User: I have a minibinder of 77 residues modelled against tubulin-specific chaperone A from Palpitomonas bilix, a protein that helps tubulin fold. The target sequence is: MADALRAIKIQTKACQRYKKEIAYYKKEEEQQRSKIAKLQESGADGHDIDKQKEVLEETLQMIPECKNLLEQAVHELESLVAQHSDDEKIKESEELTAANELLEELRA
The starting binder is: NSEDDRRDRRRLISMLRLLYFRYIKAVRKFRQRMRSPSSESSRSDALRVFNREMKEMVEELEDYFELLAIRRRERRQ

Structure prediction before any mutation:
Amino acid sequence: MADALRAIKIQTKACQRYKKEIAYYKKEEEQQRSKIAKLQESGADGHDIDKQKEVLEETLQMIPECKNLLEQAVHELESLVAQHSDDEKIKESEELTAANELLEELRA
Amino acid sequence: NSEDDRRDRRRLISMLRLLYFRYIKAVRKFRQRMRSPSSESSRSDALRVFNREMKEMVEELEDYFELLAIRRRERRQ
Repeated sequence: MADALRAIKIQTKACQRYKKEIAYYKKEEEQQRSKIAKLQESGADGHDIDKQKEVLEETLQMIPECKNLLEQAVHELESLVAQHSDDEKIKESEELTAANELLEELRA
Repeated sequence: NSEDDRRDRRRLISMLRLLYFRYIKAVRKFRQRMRSPSSESSRSDALRVFNREMKEMVEELEDYFELLAIRRRERRQ
């Protein structure tokens, strides 16, 4: 099996994973901000509020790291697709089809 | 070595940080579900989810190292 098909498949999977993780972390951020707001409204202890803000900061740090990894994986996938677009073994492959569908989705 | 080696190292470090964060969350989720009394079915489901999450993390690492190996072969050509 050609290394190119394996690289395309792996990078497509990586893009899908990082996209899913970003959505998960953004949902976590939303929930954590809501929790902080509820604690502030109820007059909760400042220590409890500060602790929840630390949790939020951890989540906020993970989002840009995950976006950076997604961006790198997308760039490499686009390079692979362009490099192999005329290769007869790759042109009709399921791997290239899936990669193109993912890239189109990410552009939208 | 080269700029490629530094980029590969930074990418790996970022990936390991994300995996560590996911691991900690997976452990916390598992422990919470095992403490919440319900059914043996619910505890069995918690274990299945945890094992699946661990397997997915291992597969991500294996994929990364396979990809790294492919790219290093291409650089030698």
How does the starting design sit?

Model: Two binder helices lie along the target's helices. On helix 1, L18 and F21 form a greasy patch over the target's Y25, M62, C66 and L69, with charged neighbors around it: R11 pairs with the target's E76, R17 with E65, R22 with E21 and K25 with E28. Helix 2 meets a more positive surface. There E60 pairs with the target's R17, D63 with K13 and R17, and E66 with R6, while L67 and I70 pack around D3, A7 and I10. All of this is computed: the structures are predictions, and a model's interface score, not a lab assay, ranks each variant. A variant becomes the parent sequence only if it ranks better than the current one.

User: Start with M15S plus F21M on helix 1. What happens?

Model: M15 only grazes the target's Y18 and L69, while F21 packs on Y25, E58 and M62. The variant ranks about level with the parent sequence, which stays. S15 grazes the same two residues, and M21 keeps E58 and M62 but gives up Y25. Methionine is also greasy, which probably explains why so little changes.

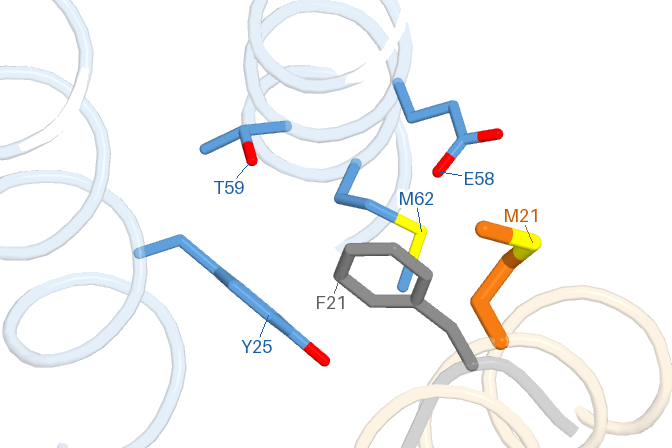
Close-up of F21M, with the old side chain in gray, the new one in orange and the target's Y25, E58, T59 and M62 in blue. The close-ups each come from a single predicted structure, whose polar contacts are dashed; the text goes by what most predictions agree on, which may be fewer bonds.

User: What about E60W with I70A on helix 2?

Model: E60 pairs with the target's R17 and sits near E21, a like charge. I70 packs on D3, R6 and A7. This variant ranks worse, so the parent sequence stays. W60 packs on the target's R17, Y18 and E21 but has no charge to offer R17, and A70 makes no steady contact. Alanine is probably too small to fill isoleucine's place, though the two changes can't be separated here.

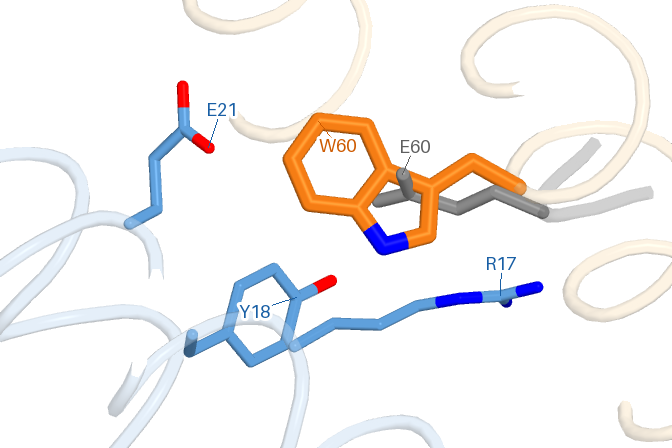
Close-up of E60W beside the target's R17, Y18 and E21.

User: Next is F21Y with R22L. R22 is charged, so does losing it matter?

Model: R22 has a salt bridge with the target's E21, and F21 has its packing on Y25, E58 and M62. Even so, the predicted effect is neutral, and the parent sequence is kept. Y21 packs only on M62, and L22 lightly brushes E21 and Y25. The model seems to tolerate the loss of this one charge pair, perhaps because several others remain.

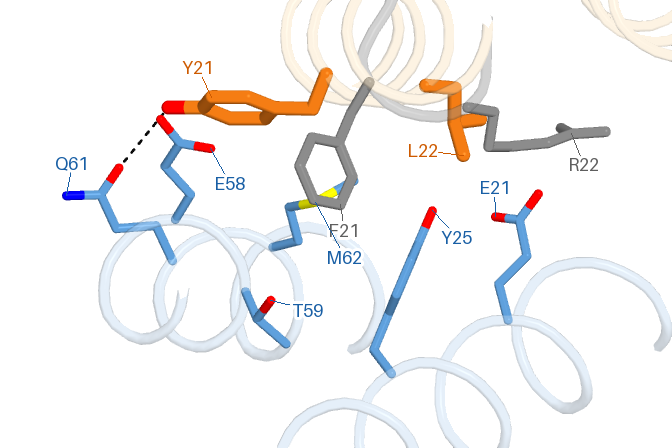
Close-up of F21Y and R22L near the target's E21, Y25, E58, T59, Q61 and M62.

User: Now R17K and E60Q, one on each helix?

Model: The binder's R17 pairs with the target's E65, and E60 pairs with the target's own R17. The variant ranks about the same, and the parent sequence carries on. K17 keeps both the packing and the salt bridge with E65, as expected from a side chain of the same charge. Q60 still packs on the target's R17 but loses the salt bridge, at no visible cost in this pairing.

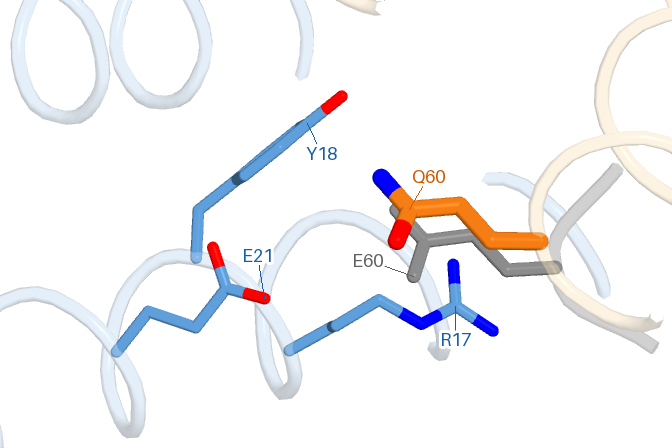
Close-up of E60Q beside the target's R17, Y18 and E21.

User: And E60D with D63V? One keeps its charge and the other loses it.

Model: E60 holds the target's R17, while D63 packs on I10 and pairs with K13 and R17. This variant ranks far worse, so neither change is kept. D60 still pairs with R17, but V63 keeps only the packing on I10. The lost salt bridges at 63 may contribute, but the changes came together and the contacts can't divide the blame.

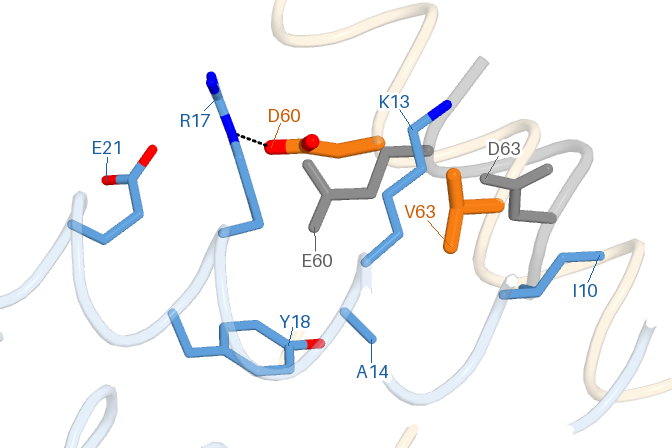
Close-up of E60D and D63V by the target's I10, K13, A14, R17, Y18 and E21.

User: Try F21Q together with R71H. Glutamine is polar, so I wonder about that greasy patch.

Model: F21 packs on Y25, E58 and M62, and R71 pairs with the target's E76. The variant ranks level with the parent sequence, which remains in place. Q21 still packs on M62, H71 just touches I10, and the whole binder shifts somewhat on the target. With the pose moving, the contacts don't explain why the score holds.

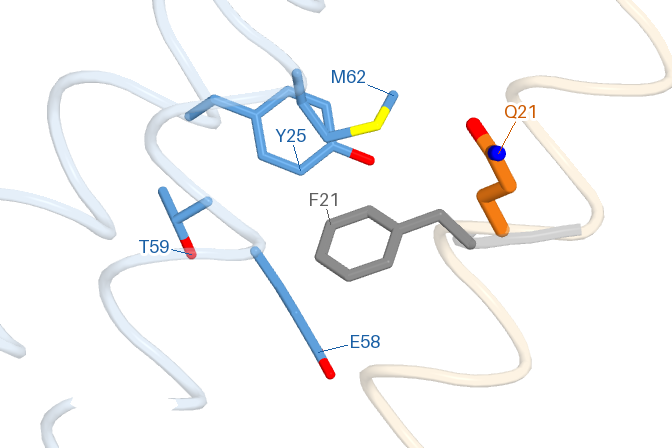
Close-up of F21Q near the target's Y25, E58, T59 and M62.

User: How does K25S with I70K do?

Model: K25 pairs with the target's E28, and I70 packs on D3, R6 and A7. The predicted effect is again close to nil, and the parent sequence stays. The pose shifts, S25 merely skims M62, and K70 packs on D3 and A7. Lysine's long carbon chain can still cover part of isoleucine's surface, which may be why this change is tolerated.

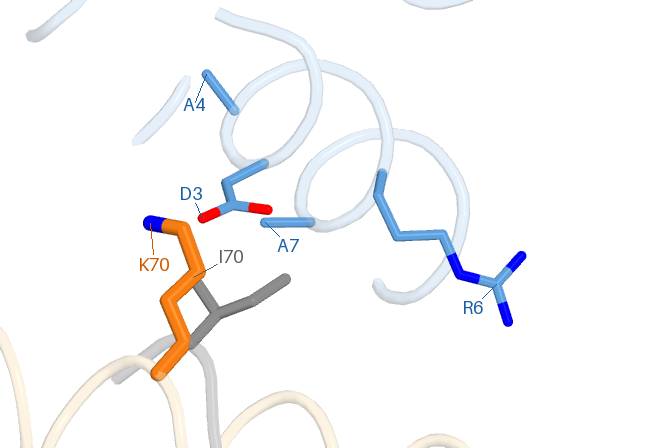
Close-up of I70K with the target's D3, A4, R6 and A7.

User: Then F21L with E60A, which makes both side chains smaller?

Model: F21 touches Y25, E58 and M62, and E60 pairs with the target's R17. The variant ranks about the same, leaving the parent sequence as it was. L21 packs on M62 alone, and A60 rests on R17 without any charge pair. Elsewhere, K25 gains a hydrogen bond to the target's T59, which might offset some of the loss.

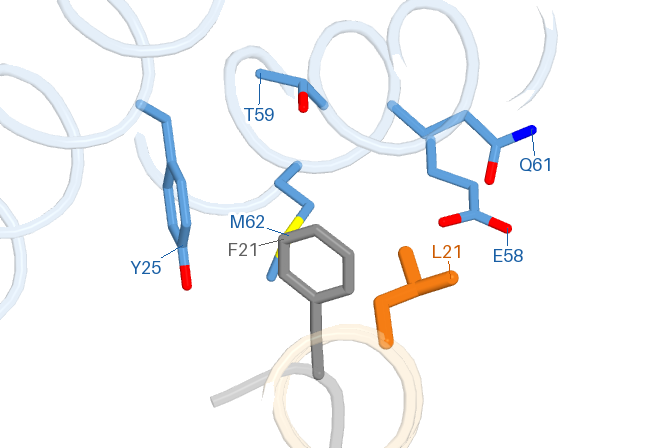
Close-up of F21L near the target's Y25, E58, T59, Q61 and M62.

User: What if two arginines are softened at once, R11N and R17K?

Model: R11 pairs with the target's E76, and the binder's R17 both packs on and pairs with E65. No clear difference appears, so the parent sequence is unchanged. N11 lightly touches L69, Q72 and E76, while K17 makes only light contact with M62 and E65. Two charge pairs weaken, yet the ranking barely moves, and the contacts don't say why.

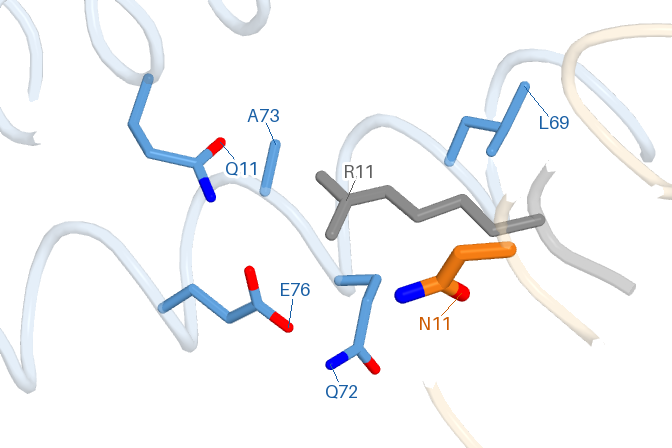
Close-up of R11N beside the target's Q11, L69, Q72, A73 and E76.

User: S14N and D63K next. Doesn't the second one reverse a charge?

Model: It does. D63 pairs with the target's K13 and R17, and S14 packs on L69. Still, the variant ranks about level, and the parent sequence stays. N14 keeps L69, and K63 lightly touches R6 and I10. Putting a positive charge near positive residues would be expected to hurt, so the contacts leave this result unexplained.

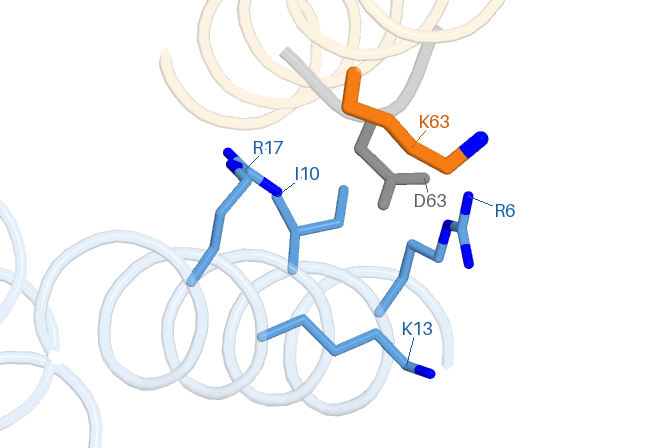
Close-up of D63K among the target's R6, I10, K13 and R17.

User: What about L18I with R22S?

Model: L18 packs on Y25, M62, C66 and L69, and R22 pairs with the target's E21. This one also ranks about the same, with the parent sequence retained. I18 covers M62, E65, C66 and L69, while S22 only brushes Y25. Isoleucine is about as large and greasy as leucine, which likely keeps that patch covered.

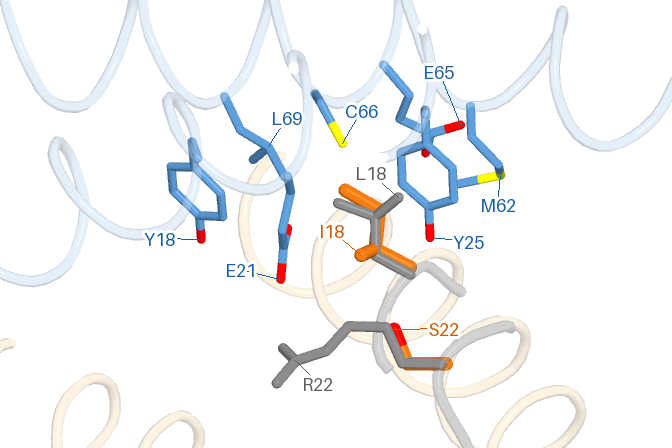
Close-up of L18I and R22S near the target's Y18, E21, Y25, M62, E65, C66 and L69.

User: F21L comes up again, this time with R28N. What does R28 do beforehand?

Model: R28 has no steady contact with the target, and F21 packs on Y25, E58 and M62. The variant ranks better and becomes the parent sequence, now carrying L21 and N28. L21 packs on Q61 and M62, and N28 forms a hydrogen bond to the target's E58. That new polar contact is a plausible source of the gain, especially as F21L with E60A ranked level, but R28N was never tested alone.

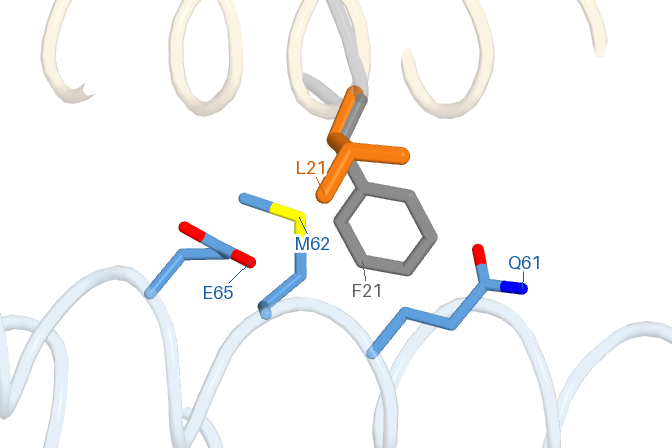
Close-up of F21L, the old binder laid onto the new pose, with the target's Q61, M62 and E65.

User: From that new parent sequence, try R10H and E66Q.

Model: R10 barely reaches the target's Q72, while E66 pairs with R6 and packs on R6 and I10. The predicted effect is negligible, so the parent sequence keeps both original residues. H10 grazes Q72 as before, and Q66 packs on I10 and swaps the salt bridge for a hydrogen bond to R6. Glutamine is close to glutamate in size and still polar, which may be enough here.

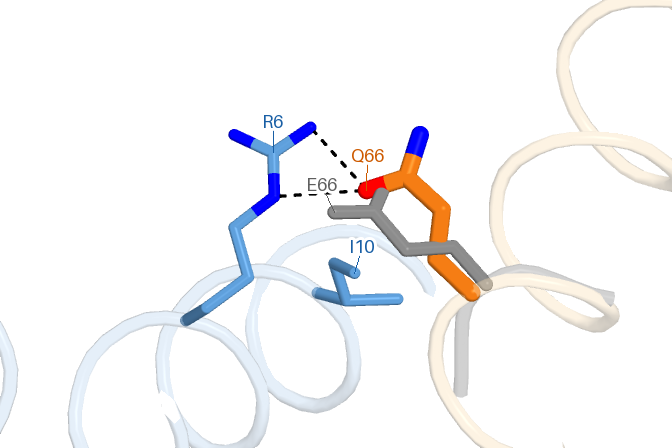
Close-up of E66Q with the target's R6 and I10.

User: Now S14D and L18K. Isn't it risky to put a charge at 18?

Model: It looks risky, since L18 packs on the target's Y18, M62, E65, C66 and L69. S14 hydrogen-bonds to N68 and Q72 and packs on L69. Yet the variant ranks better, and D14 and K18 join the parent sequence. K18 keeps all five of those packing contacts and adds a salt bridge with E21. D14 keeps both hydrogen bonds but not the packing on L69. Lysine's long chain and positive charge suit a greasy spot with acids nearby, though the gain belongs to the pair.

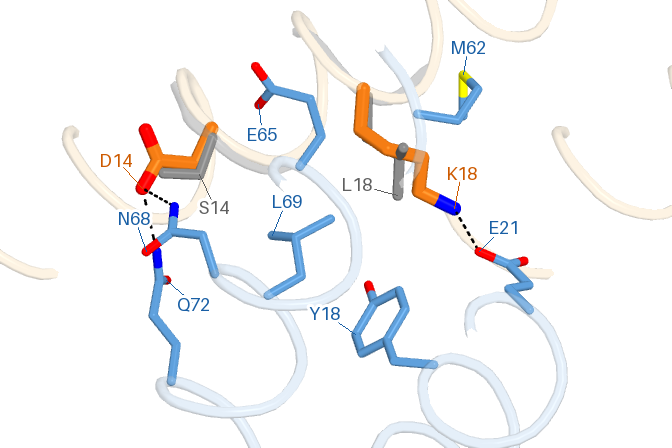
Close-up of S14D and L18K near the target's Y18, E21, M62, E65, N68, L69 and Q72.

User: What do E66Y and R71K do?

Model: E66 pairs with the target's R6 and packs on R6 and I10, and R71 just touches Q11 and E76. The variant ranks about the same, so the parent sequence holds. Y66 loses the charge pair but packs on the same two residues, and K71 still skims E76. Tyrosine's large ring probably makes up for some of the lost charge.

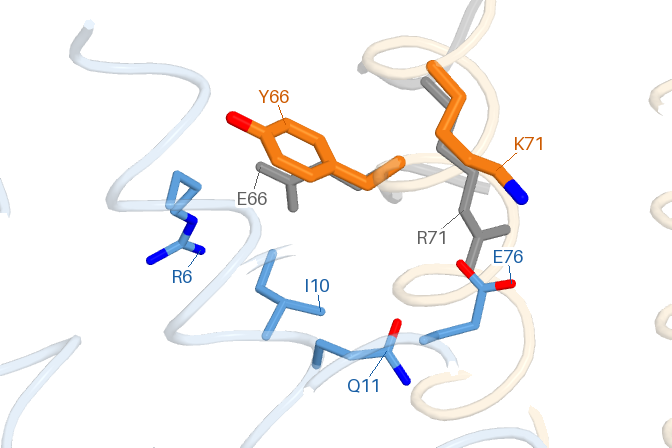
Close-up of E66Y and R71K beside the target's R6, I10, Q11 and E76.

User: And N28T with I70R?

Model: N28 hydrogen-bonds to and packs on the target's E58, and I70 packs on D3, R6 and A7. This variant ranks far worse, and the parent sequence stays. The model no longer places the binder with confidence, so there are no new contacts to trust. Positive charge at 70 can't be the whole story, since I70K ranked level in an earlier parent sequence. The cause stays open.

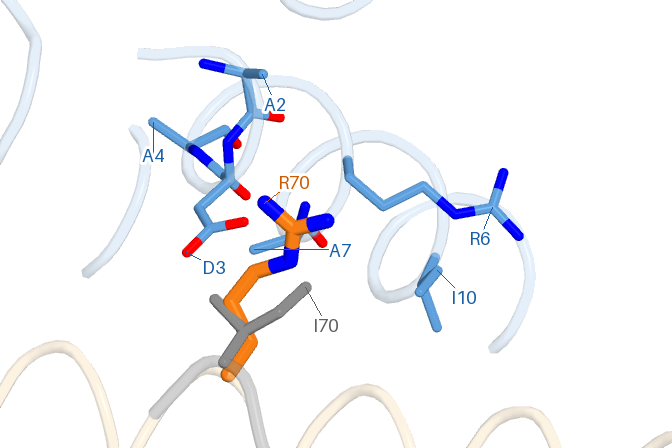
Close-up of I70R, laid onto the earlier design's pose, with the target's A2, D3, A4, R6, A7 and I10.

User: Let's revisit 60, with E60S and R71H.

Model: E60 now packs on the target's R17 and Y18 and hydrogen-bonds to Y18, while R71 only grazes Q11 and E76. The predicted effect is strongly negative, so both changes are dropped. S60 barely meets R17, H71 has no steady contact, the pose shifts, and D14 loses its hydrogen bonds to N68 and Q72. Serine may simply be too short, but E60A was tolerated in the first parent sequence, so the background seems to matter.

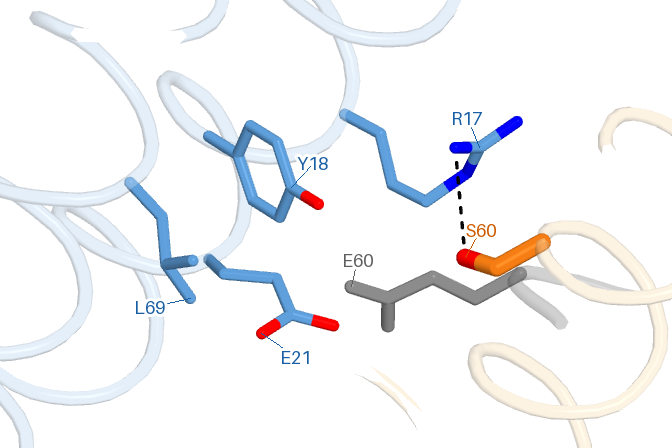
Close-up of E60S near the target's R17, Y18, E21 and L69.

User: Does E60D with R71H differ, given that aspartate keeps the charge?

Model: The old contacts are the same: E60 on R17 and Y18, R71 lightly on Q11 and E76. This variant also ranks far worse, and the parent sequence is kept. D60 pairs with the target's R17 and K20 but loses Y18, and H71 brushes R6 and I10. The pose shifts, and D14's hydrogen bonds vanish again. Charge at 60 is evidently not sufficient, but R71H is present too, so the fault can't be assigned.

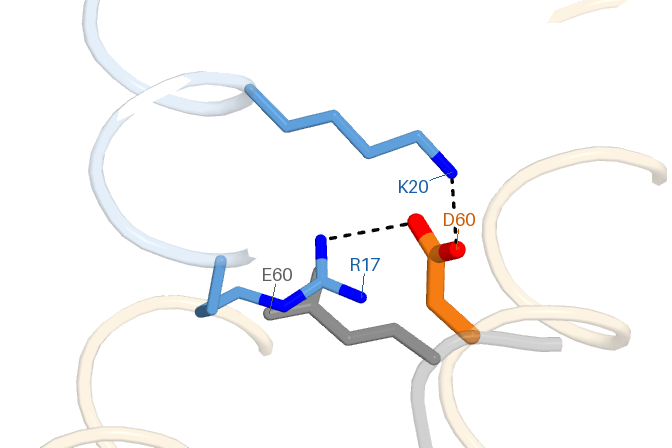
Close-up of E60D, the old binder laid onto the new pose, with the target's R17 and K20.

User: How about R22I with D63F, greasy replacements on both helices?

Model: R22 pairs with the target's E21 and packs on M62. D63 pairs with K13 and R17 and packs on I10 and K13. The variant ranks worse, so the parent sequence stands. I22 keeps M62 and F63 keeps I10, but the salt bridges at both positions are gone. Losing charge pairs on both helices at once is a likely reason, though neither change is isolated.

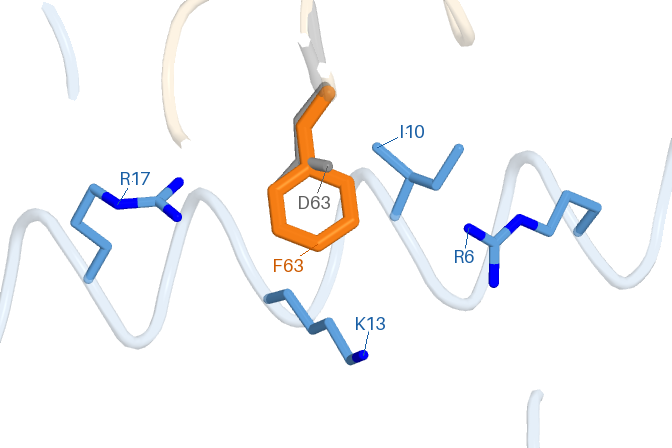
Close-up of D63F with the target's R6, I10, K13 and R17.

User: So which sequence comes out on top?

Model: The best is the parent sequence with S14D, L18K, F21L and R28N, and it ranks far better than the starting design. Its interface is predicted with confidence, but whether it truly binds is unknown. The final sequence is: NSEDDRRDRRRLIDMLRKLYLRYIKAVNKFRQRMRSPSSESSRSDALRVFNREMKEMVEELEDYFELLAIRRRERRQ

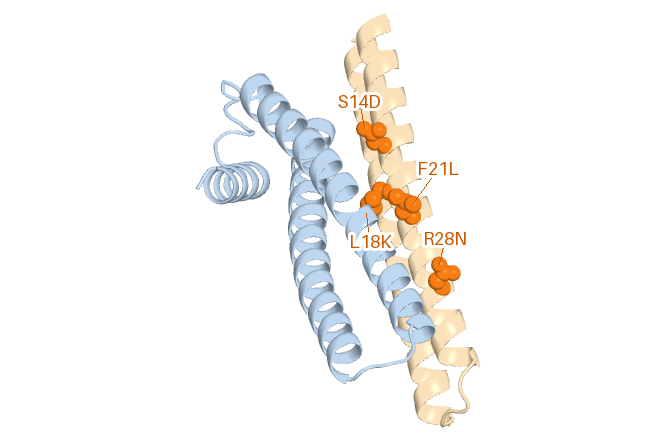
The whole final complex, target in pale blue and binder in pale orange, with the side chains that differ from the start shown as orange spheres.

User: What does this target want from a binder, then?

Model: The predictions favor matching each helix to the charge it faces. Helix 1 runs past the target's acids E21, E28, E58, E65 and E76, so it suits long, positive side chains. K18 is the clearest example, covering M62, C66 and L69 while pairing with E21. R11, R17, R22 and K25 fit the same pattern, although single losses among them are often tolerated. D14 and N28 add hydrogen bonds, to N68 and Q72 and to E58. Position 21 accepts several side chains, so it looks like a poor place to expect a large gain.

Helix 2 faces the target's R6, K13 and R17, so it suits acids at 60, 63 and 66. Glutamate at 60 is the safest choice: both variants with aspartate there rank far worse, though always alongside another change. At 63, valine and phenylalanine appear only in variants that lose ground, while lysine is unexpectedly neutral, so the case for aspartate is suggestive rather than firm. Position 66 also accepts glutamine or tyrosine. L67 and I70 supply the greasy contacts. L67 is never changed, and at 70 the variants with alanine or arginine do worse, while the one with lysine holds level.

What to avoid, on this evidence, is giving up charge pairs on both helices together, or shrinking I70. Many changes were tested in pairs, so single changes at 14, 18, 28, 60 and 63 would teach the most next.